The target was a YCII-related domain-containing protein from Rhodobacterales, or possibly one domain of it: MYFILLTFAAQKDRLAEYLDGHKAWLQQGFEDGVFLAAGSMTDGEGGAILAVGESEGDLFARVAQDPFVTGGVVEPEIIGVAPTMMDPRLDFLRGGE

The starting binder was a nanobody: EVQLVESGGGVVQPGGSLRLSCAASGFTFSDYAMYWYRQAAGIERELIASININGHGLYVKSVKGRFTISRDNSENTMYLQMNSLRAEDTGLYYCATNLDIDDPSPIASHWGQGTLVTVSS

Predicted complex (target, then binder):
């Protein structure tokens, strides 16, 4: 599983120009079964996404196409995690990883 | 008319270096992210590096630390500096861009013809 951090960057003030494309990009990730959760960081520095079901290379290609990334509104970081402990409510992830 | 023209490919020994260039025309180069893709024999094209409009580069793990993507907006040119080349880096290298920033397509909209890199002893 992967954590995607989208930290605000130099073009943050142009957010409104890319927002519709970014939302469509997020929706596609959920529809593809790749994104499980997305939200704003509580410190206001950006957003985060929980992702599964793709290789790191395929996820990199997906993230590189986010209009917020291409437009410089955010800069992404992809953190791969091999889970060693999981809450039973997330047991559905065990078969995919 | 949008044009992307790669150059700088060639034959090089393992451990060697090459610098690829992509000359762009027909669009406002500085407003768009640019991409390098690689296609080895028997494999689909893979994205290996991207550069956003701020000049920040992203890399797949297999090239990170060895390859450096850069851009010169005054010359409408993107570069890929490839160091510590390996046999598995052999392939056709494409520059690409996506001019529709509202389209969530995983595939770039415009492509160059590619430049061949061969790493062999």
């Amino acid at each position: 599983m992967y954590f995607i951090l989208l930290t605000f960057a130099a073009q943050k003030d142009r957010l409104a120009e890319y927002l519709d494309g970014h939302k469509a990009w997020l929706q596609q990730g959920f529809e593809d079964g790749v994104f499980l959760a997305a939200g704003s960081m509580t410190d206001g520095e950006g957003g985060a996404i929980l992702a599964v079901g793709e290789s790191e290379g395929d996820l990199f290609a997906r993230v590189a196409q986010d209009p917020f990334v291409t437009g410089g509104v955010v800069e992404p970081e992809i953190i791969g995690v091999a889970p060693t402990m999981m809450d039973p409510r997330l047991d559905f992830l065990r078969g995919g990883e | 008319e949008v044009q992307l023209v790669e150059s700088g490919g060639g034959v090089v020994q393992p451990g060697g270096s090459l610098r690829l260039s992509c000359a762009a025309s027909g669009f406002t180069f500085s407003d768009y992210a640019m991409y390098w893709y690689r296609q080895a024999a028997g494999i689909e094209r893979e994205l290996i590096a991207s550069i956003n409009i701020n000049g920040h580069g992203l890399y797949v793990k297999s090239v990170k630390g060895r390859f450096t993507i850069s851009r010169d907006n005054s010359e409408n040119t993107m570069y890929l500096q490839m160091n510590s080349l390996r046999a598995e880096d052999t392939g056709l290298y494409y520059c690409a861009t996506n001019l529709d920033i509202d389209d969530p397509s995983p595939i770039a909209s415009h492509w160059g013809q590619g430049t061949l890199v061969t790493v062999s002893s």

The site was mostly helical, with some loop and strand residues. The binder's framework lay against target E56, F60 and A61. Of its three binding loops, CDR1 met target T70, CDR2 reached target Q11, F60 and the stretch from T70 to P76, and CDR3 rested on target Y18 and A24.

All structures and binding effects were computed, and none was measured. Numbering is sequential along each chain and follows no antibody scheme, and residues belong to the binder unless marked as the target's. Each variant was compared with the template, the best design up to that point.

## Variant 1: S50I and N54H

The CDR2 replacements S50I and N54H were together disfavored by the calculation. S50 had only grazed target A64, while N54 had hydrogen bonded to target Q11 and the backbone of target G72. The variant could not be placed reliably, so its contacts were unknown, and the starting design remained the template.

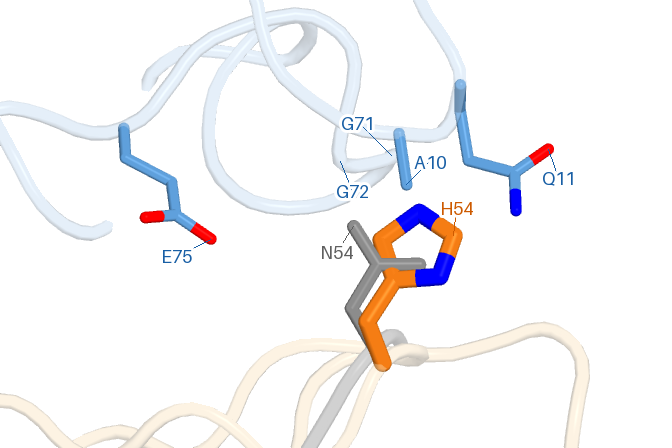
N54H laid onto the earlier design's pose near target A10, Q11, G71, G72 and E75, with the old side chain gray, the new one orange and target residues blue. Each close-up shows one of several predicted models, with close polar atoms joined by dashes; a bond that most other predictions lack is treated as absent in the text.

## Variant 2: H56K

With H56K in CDR2, predicted affinity was higher. Histidine had packed against target E75, which lysine hardly reached, although its positive charge may have suited that acidic neighbor. Elsewhere, Y35 gained contact with target A64 and P104 with target Q28. N54 took over from I53 in packing against target Q11 but lost its bond to target G72. H56K entered the template.

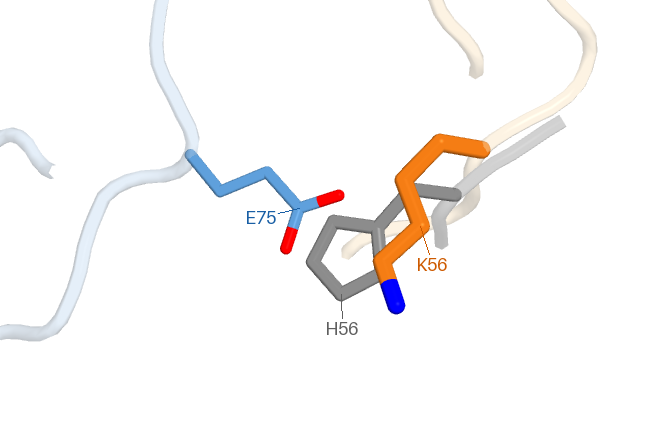
H56K beside target E75.

## Variant 3: Y35G and Y59L

When Y35G in CDR1 was paired with Y59L in CDR2, the modelled interface deteriorated, and neither was kept. Y35 had lain against target A64 and Q65 and hydrogen bonded to the backbone of the former, whereas glycine made no lasting contact. Position 59 only skimmed target F60 either way, making the loss of Y35 the likelier cause, though this pair could not establish it.

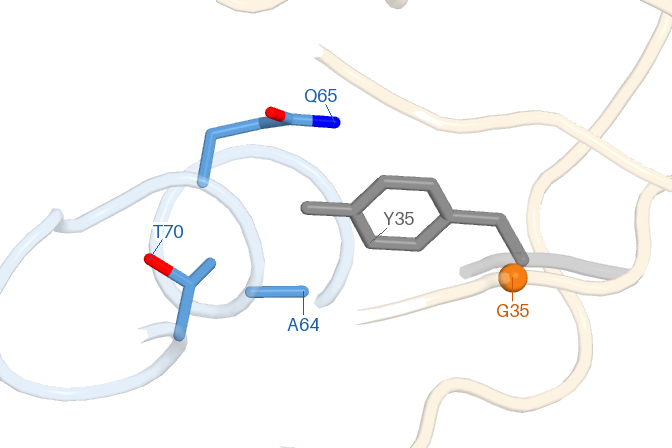
Y35G with target A64, Q65 and T70.

## Variant 4: N54V and D102Y

Combining N54V in CDR2 with D102Y in CDR3 gave much higher predicted affinity. Valine gave up the hydrogen bond to target Q11 but still packed there. D102 had scarcely met target G21 and A24, while tyrosine lay on target G21 and hydrogen bonded to the backbone of target E17. A helical glycine leaves room for a ring to approach, which may have helped. N52 also gained a hydrogen bond to the backbone of target V69. Both replacements were carried forward, their separate contributions unresolved.

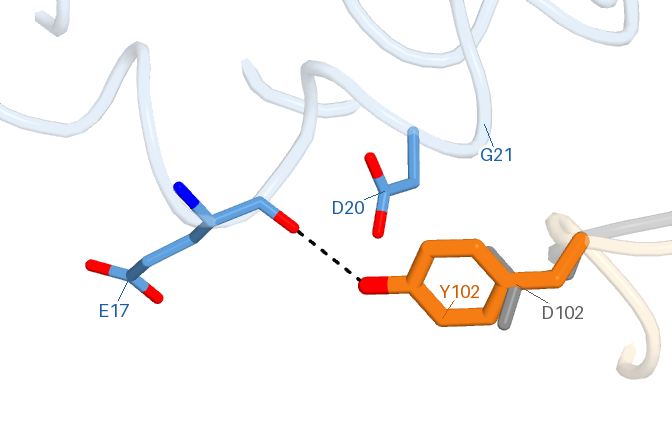
D102Y with target E17, D20 and G21.

## Variant 5: I101R

I101R in CDR3 left predicted affinity about the same. Hydrophobic packing against target Y18 gave way to a positive charge near the similarly charged target R14. Y102 shifted its packing from target G21 to target E17 and Y18, perhaps compensating, while P104 lost target Q28. The template kept isoleucine.

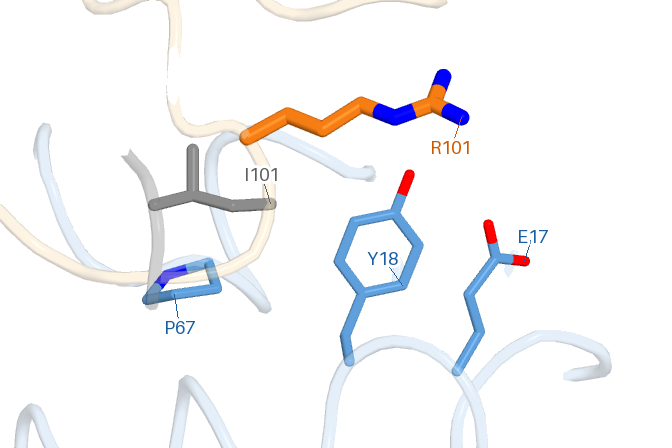
I101R among target E17, Y18 and P67.

## Variant 6: V54H

The CDR2 replacement V54H was strongly disfavored by the calculation and was dropped. Histidine packed against target Q11 as valine had, but N52 lost its bond to the backbone of target V69, and K56 lost the packing it had by then made with target E75. The larger ring may have displaced the surrounding loop.

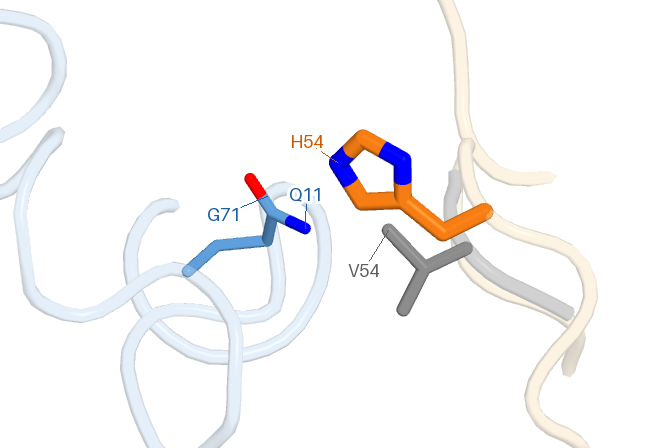
V54H near target Q11 and G71.

## Variant 7: I101M

With I101M, the design was about level with the template by the score. Methionine rested on target P67 where isoleucine had rested on target Y18, apparently an even exchange of nonpolar contacts. The template was unchanged.

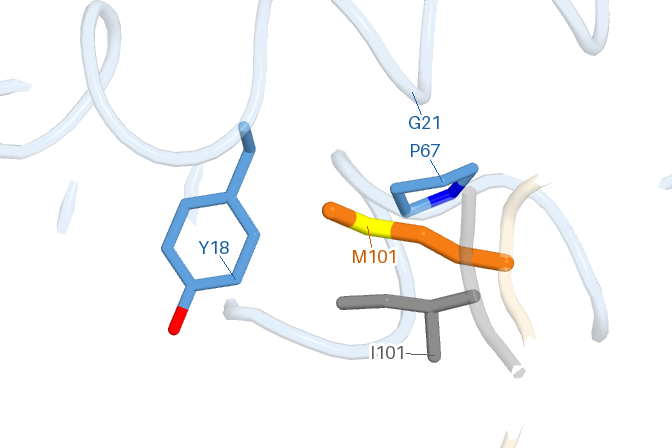
I101M with target Y18, G21 and P67.

## Variant 8: Y102W

Y102W in CDR3 lowered predicted affinity, so tyrosine stayed. Tryptophan covered target D20 and G21 but lacked tyrosine's hydrogen bond to the backbone of target E17. A larger aromatic surface seemed a poor substitute for the shape or hydroxyl of tyrosine.

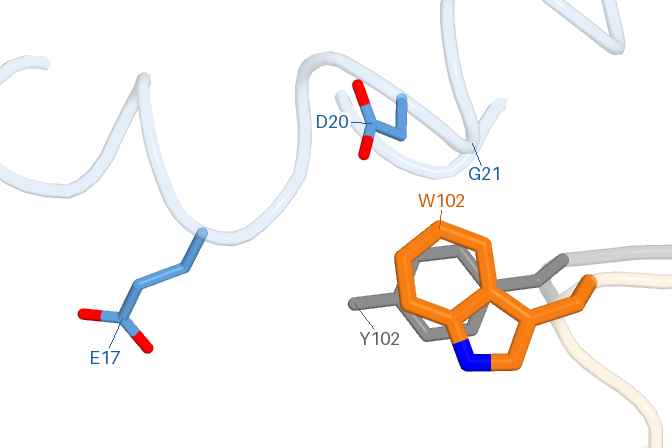
Y102W beside target E17, D20 and G21.

## Variant 9: Y35T

The single CDR1 replacement Y35T was inferior by the score and was set aside. Threonine only brushed target Q65, giving up tyrosine's packing and its bond to the backbone of target A64. The bond from N52 to target V69 also disappeared. Both side chains carry a hydroxyl, so the position probably needed the reach and surface of the ring.

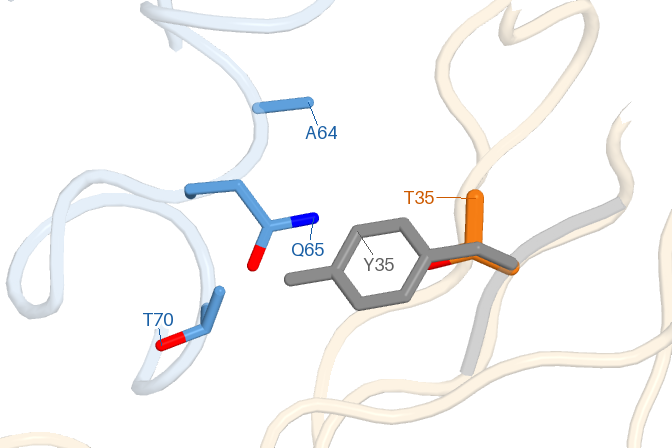
Y35T near target A64, Q65 and T70.

## Variant 10: N52L

After N52L in CDR2, predicted affinity was far lower. Asparagine had packed against target T70 and hydrogen bonded to the backbone of target V69, whereas the variant had no dependable placement. Leucine is similar in size but cannot form that bond, which suggested that polarity mattered here. N52 was retained.

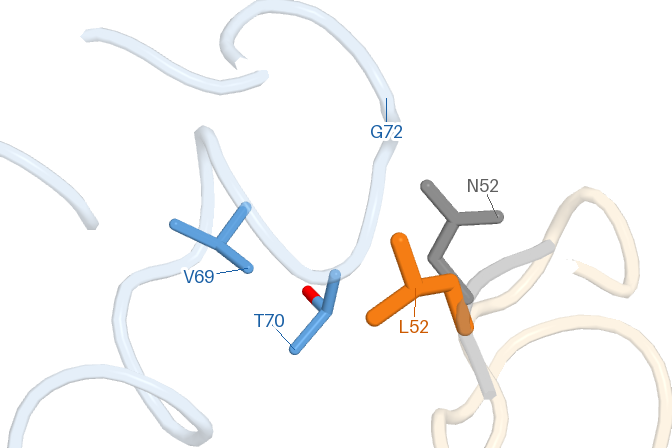
N52L with target V69, T70 and G72.

## Variant 11: N98K

With N98K in CDR3, the modelled interface improved. Lysine hydrogen bonded to target Q65 just as asparagine had, and new packing appeared between I101 and target P67 and between P106 and target R62. The longer, flexible side chain may have let the loop settle while preserving the bond. This variant became the template.

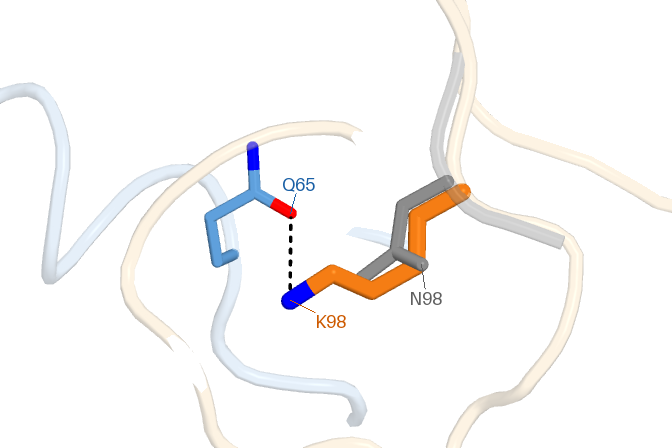
N98K beside target Q65.

## Variant 12: N52R and Y59R

N52R and Y59R, both in CDR2, made a design far inferior by the score, and neither was adopted. R52 kept asparagine's contacts and added others, including a hydrogen bond to the backbone of target V74 and a salt bridge with target E75. Position 59 remained at the margin of target F60. Despite further gains elsewhere, Y35 lost a hydrogen bond to target Q65, I53 left target G71, and K56 left target E75. Fitting arginine may have distorted the interface, but the contacts did not explain so large a decline.

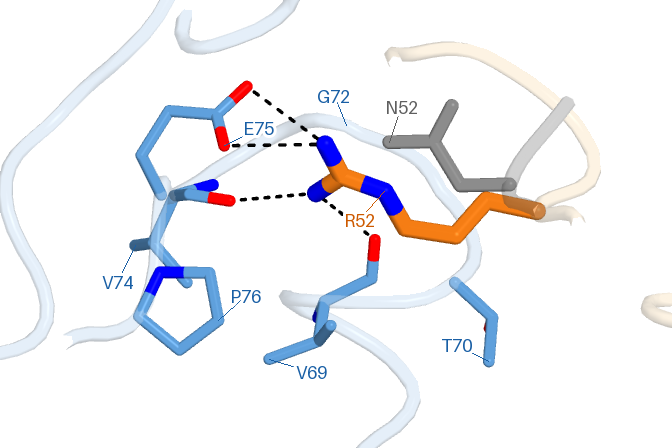
N52R among target V69, T70, G72, V74, E75 and P76.

## Variant 13: N52H and K56R

With N52H and K56R in CDR2, the modelled interface deteriorated sharply, and the template stood. H52 lay against target T70 and G72 without the bond to target V69, while R56 added a salt bridge to target E75. Target Q65 bonded to the backbones of P106 and I107 and no longer to Y35. In light of N52L, position 52 was the likelier cause, although K56R was never tested alone.

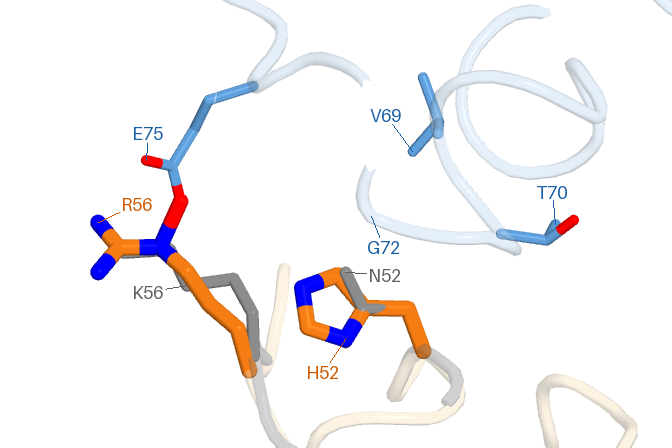
N52H and K56R with target V69, T70, G72 and E75.

## Variant 14: S50Y and P106G

S50Y in CDR2 together with P106G in CDR3 left predicted affinity essentially unchanged. Tyrosine reached a hydrophobic patch of target F60, A64 and V69, whose edge serine had only grazed. Glycine gave up proline's contact with target R62, and Y35, N52 and I101 lost interactions with target Q65, V69 and P67, respectively. Gains and losses may have cancelled, and neither replacement was carried forward.

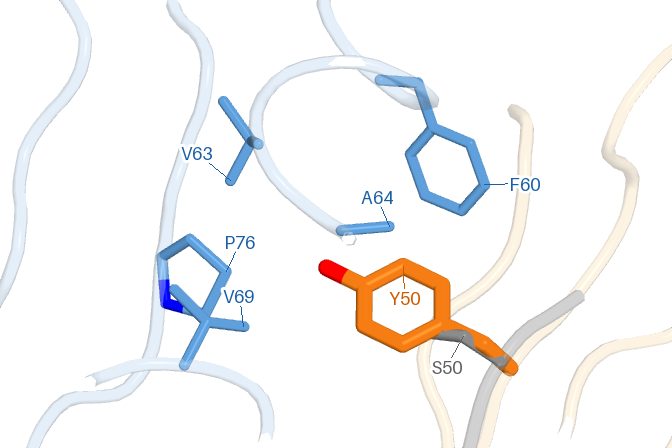
S50Y among target F60, V63, A64, V69 and P76.

## Variant 15: K98L

The calculation disfavored K98L in CDR3, so lysine remained. The nonpolar leucine side chain could not hydrogen bond to target Q65 and hardly met it. Y35 also lost its bond to that glutamine, and new bonds from the P106 and I107 backbones apparently did not make up the difference.

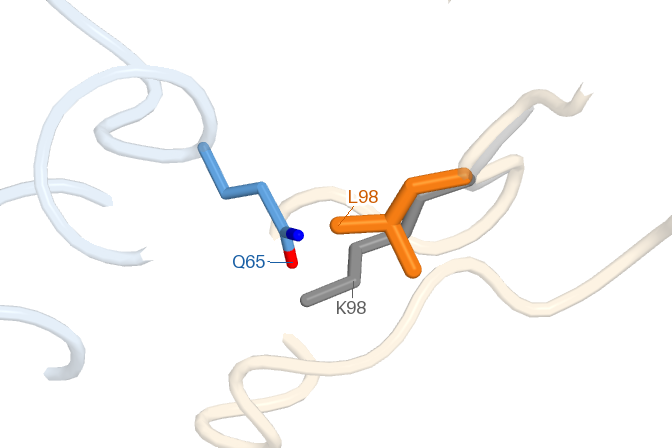
K98L beside target Q65.

## Variant 16: N52S and I101F

N52S in CDR2 combined with I101F in CDR3 gave lower predicted affinity. Serine still met target T70 but missed the backbone of target V69, and phenylalanine only skimmed target G21 and P67 where isoleucine had packed against target Y18 and P67. K56 gained a salt bridge with target E75, while Y35 lost its bond to target Q65. Either replacement could have been responsible, and both were dropped.

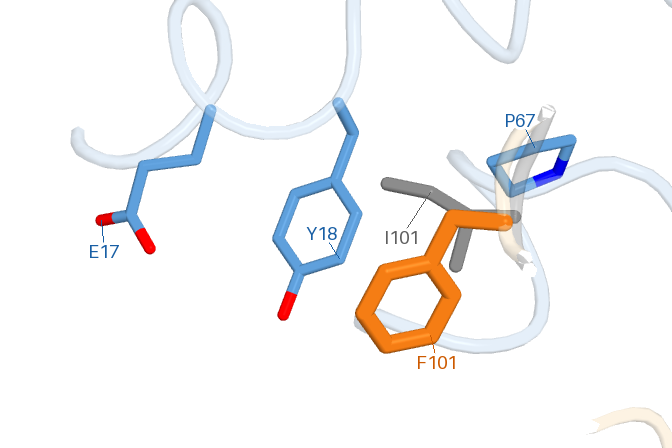
I101F near target E17, Y18 and P67.

## Variant 17: P104Y

P104Y in CDR3 was inferior by the score and was not kept. Proline had rested on target A24 and Q28, whereas tyrosine spread across target G21, A24 and W25. K98 gained packing with target Q65, but I101 lost target P67 and Y102 lost target D20 and G21. The new ring seemed to compete with its own loop for the same surface.

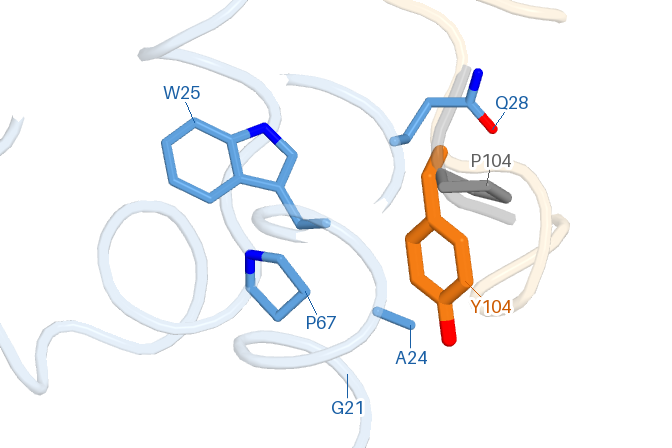
P104Y with target G21, A24, W25, Q28 and P67.

## What the predictions favored

The best design carried N54V, H56K, N98K and D102Y. Its predicted affinity was far higher than that of the start, and its interface was modelled with confidence.

Its sequence was: EVQLVESGGGVVQPGGSLRLSCAASGFTFSDYAMYWYRQAAGIERELIASINIVGKGLYVKSVKGRFTISRDNSENTMYLQMNSLRAEDTGLYYCATKLDIYDPSPIASHWGQGTLVTVSS

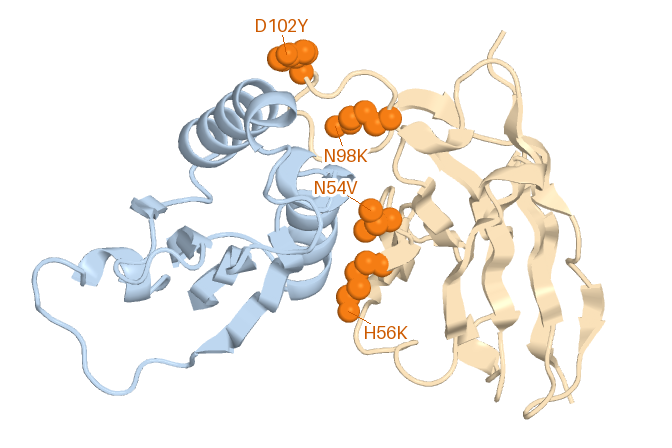
The whole final complex, with the target pale blue, the binder pale orange and side chains that differ from the start as orange spheres.

The modelled interface included a framework contribution that was never varied: L47 and V60 against target F60, and K61 paired with target E56. Among the tested positions, the predictions favored asparagine at 52 for the backbone of target V69, tyrosine at 35 across target A64 and Q65, and a long hydrogen bond donor, lysine, at 98 for target Q65. Lysine was preferred to histidine at 56, near target E75. A compact valine at 54 against target Q11 and tyrosine at 102 over target G21 were favored as a pair, and each outranked a bulkier alternative. Position 101 was more tolerant, accepting methionine or arginine.

The calculations argued against replacing N52, shortening Y35, making 98 nonpolar, or placing histidine at 54, tryptophan at 102 or tyrosine at 104. Added salt bridges to target E75 did not rescue designs lacking N52. Overall, the predictions favored side chains that met this target while leaving their neighbors' hydrogen bonds and packing largely in place.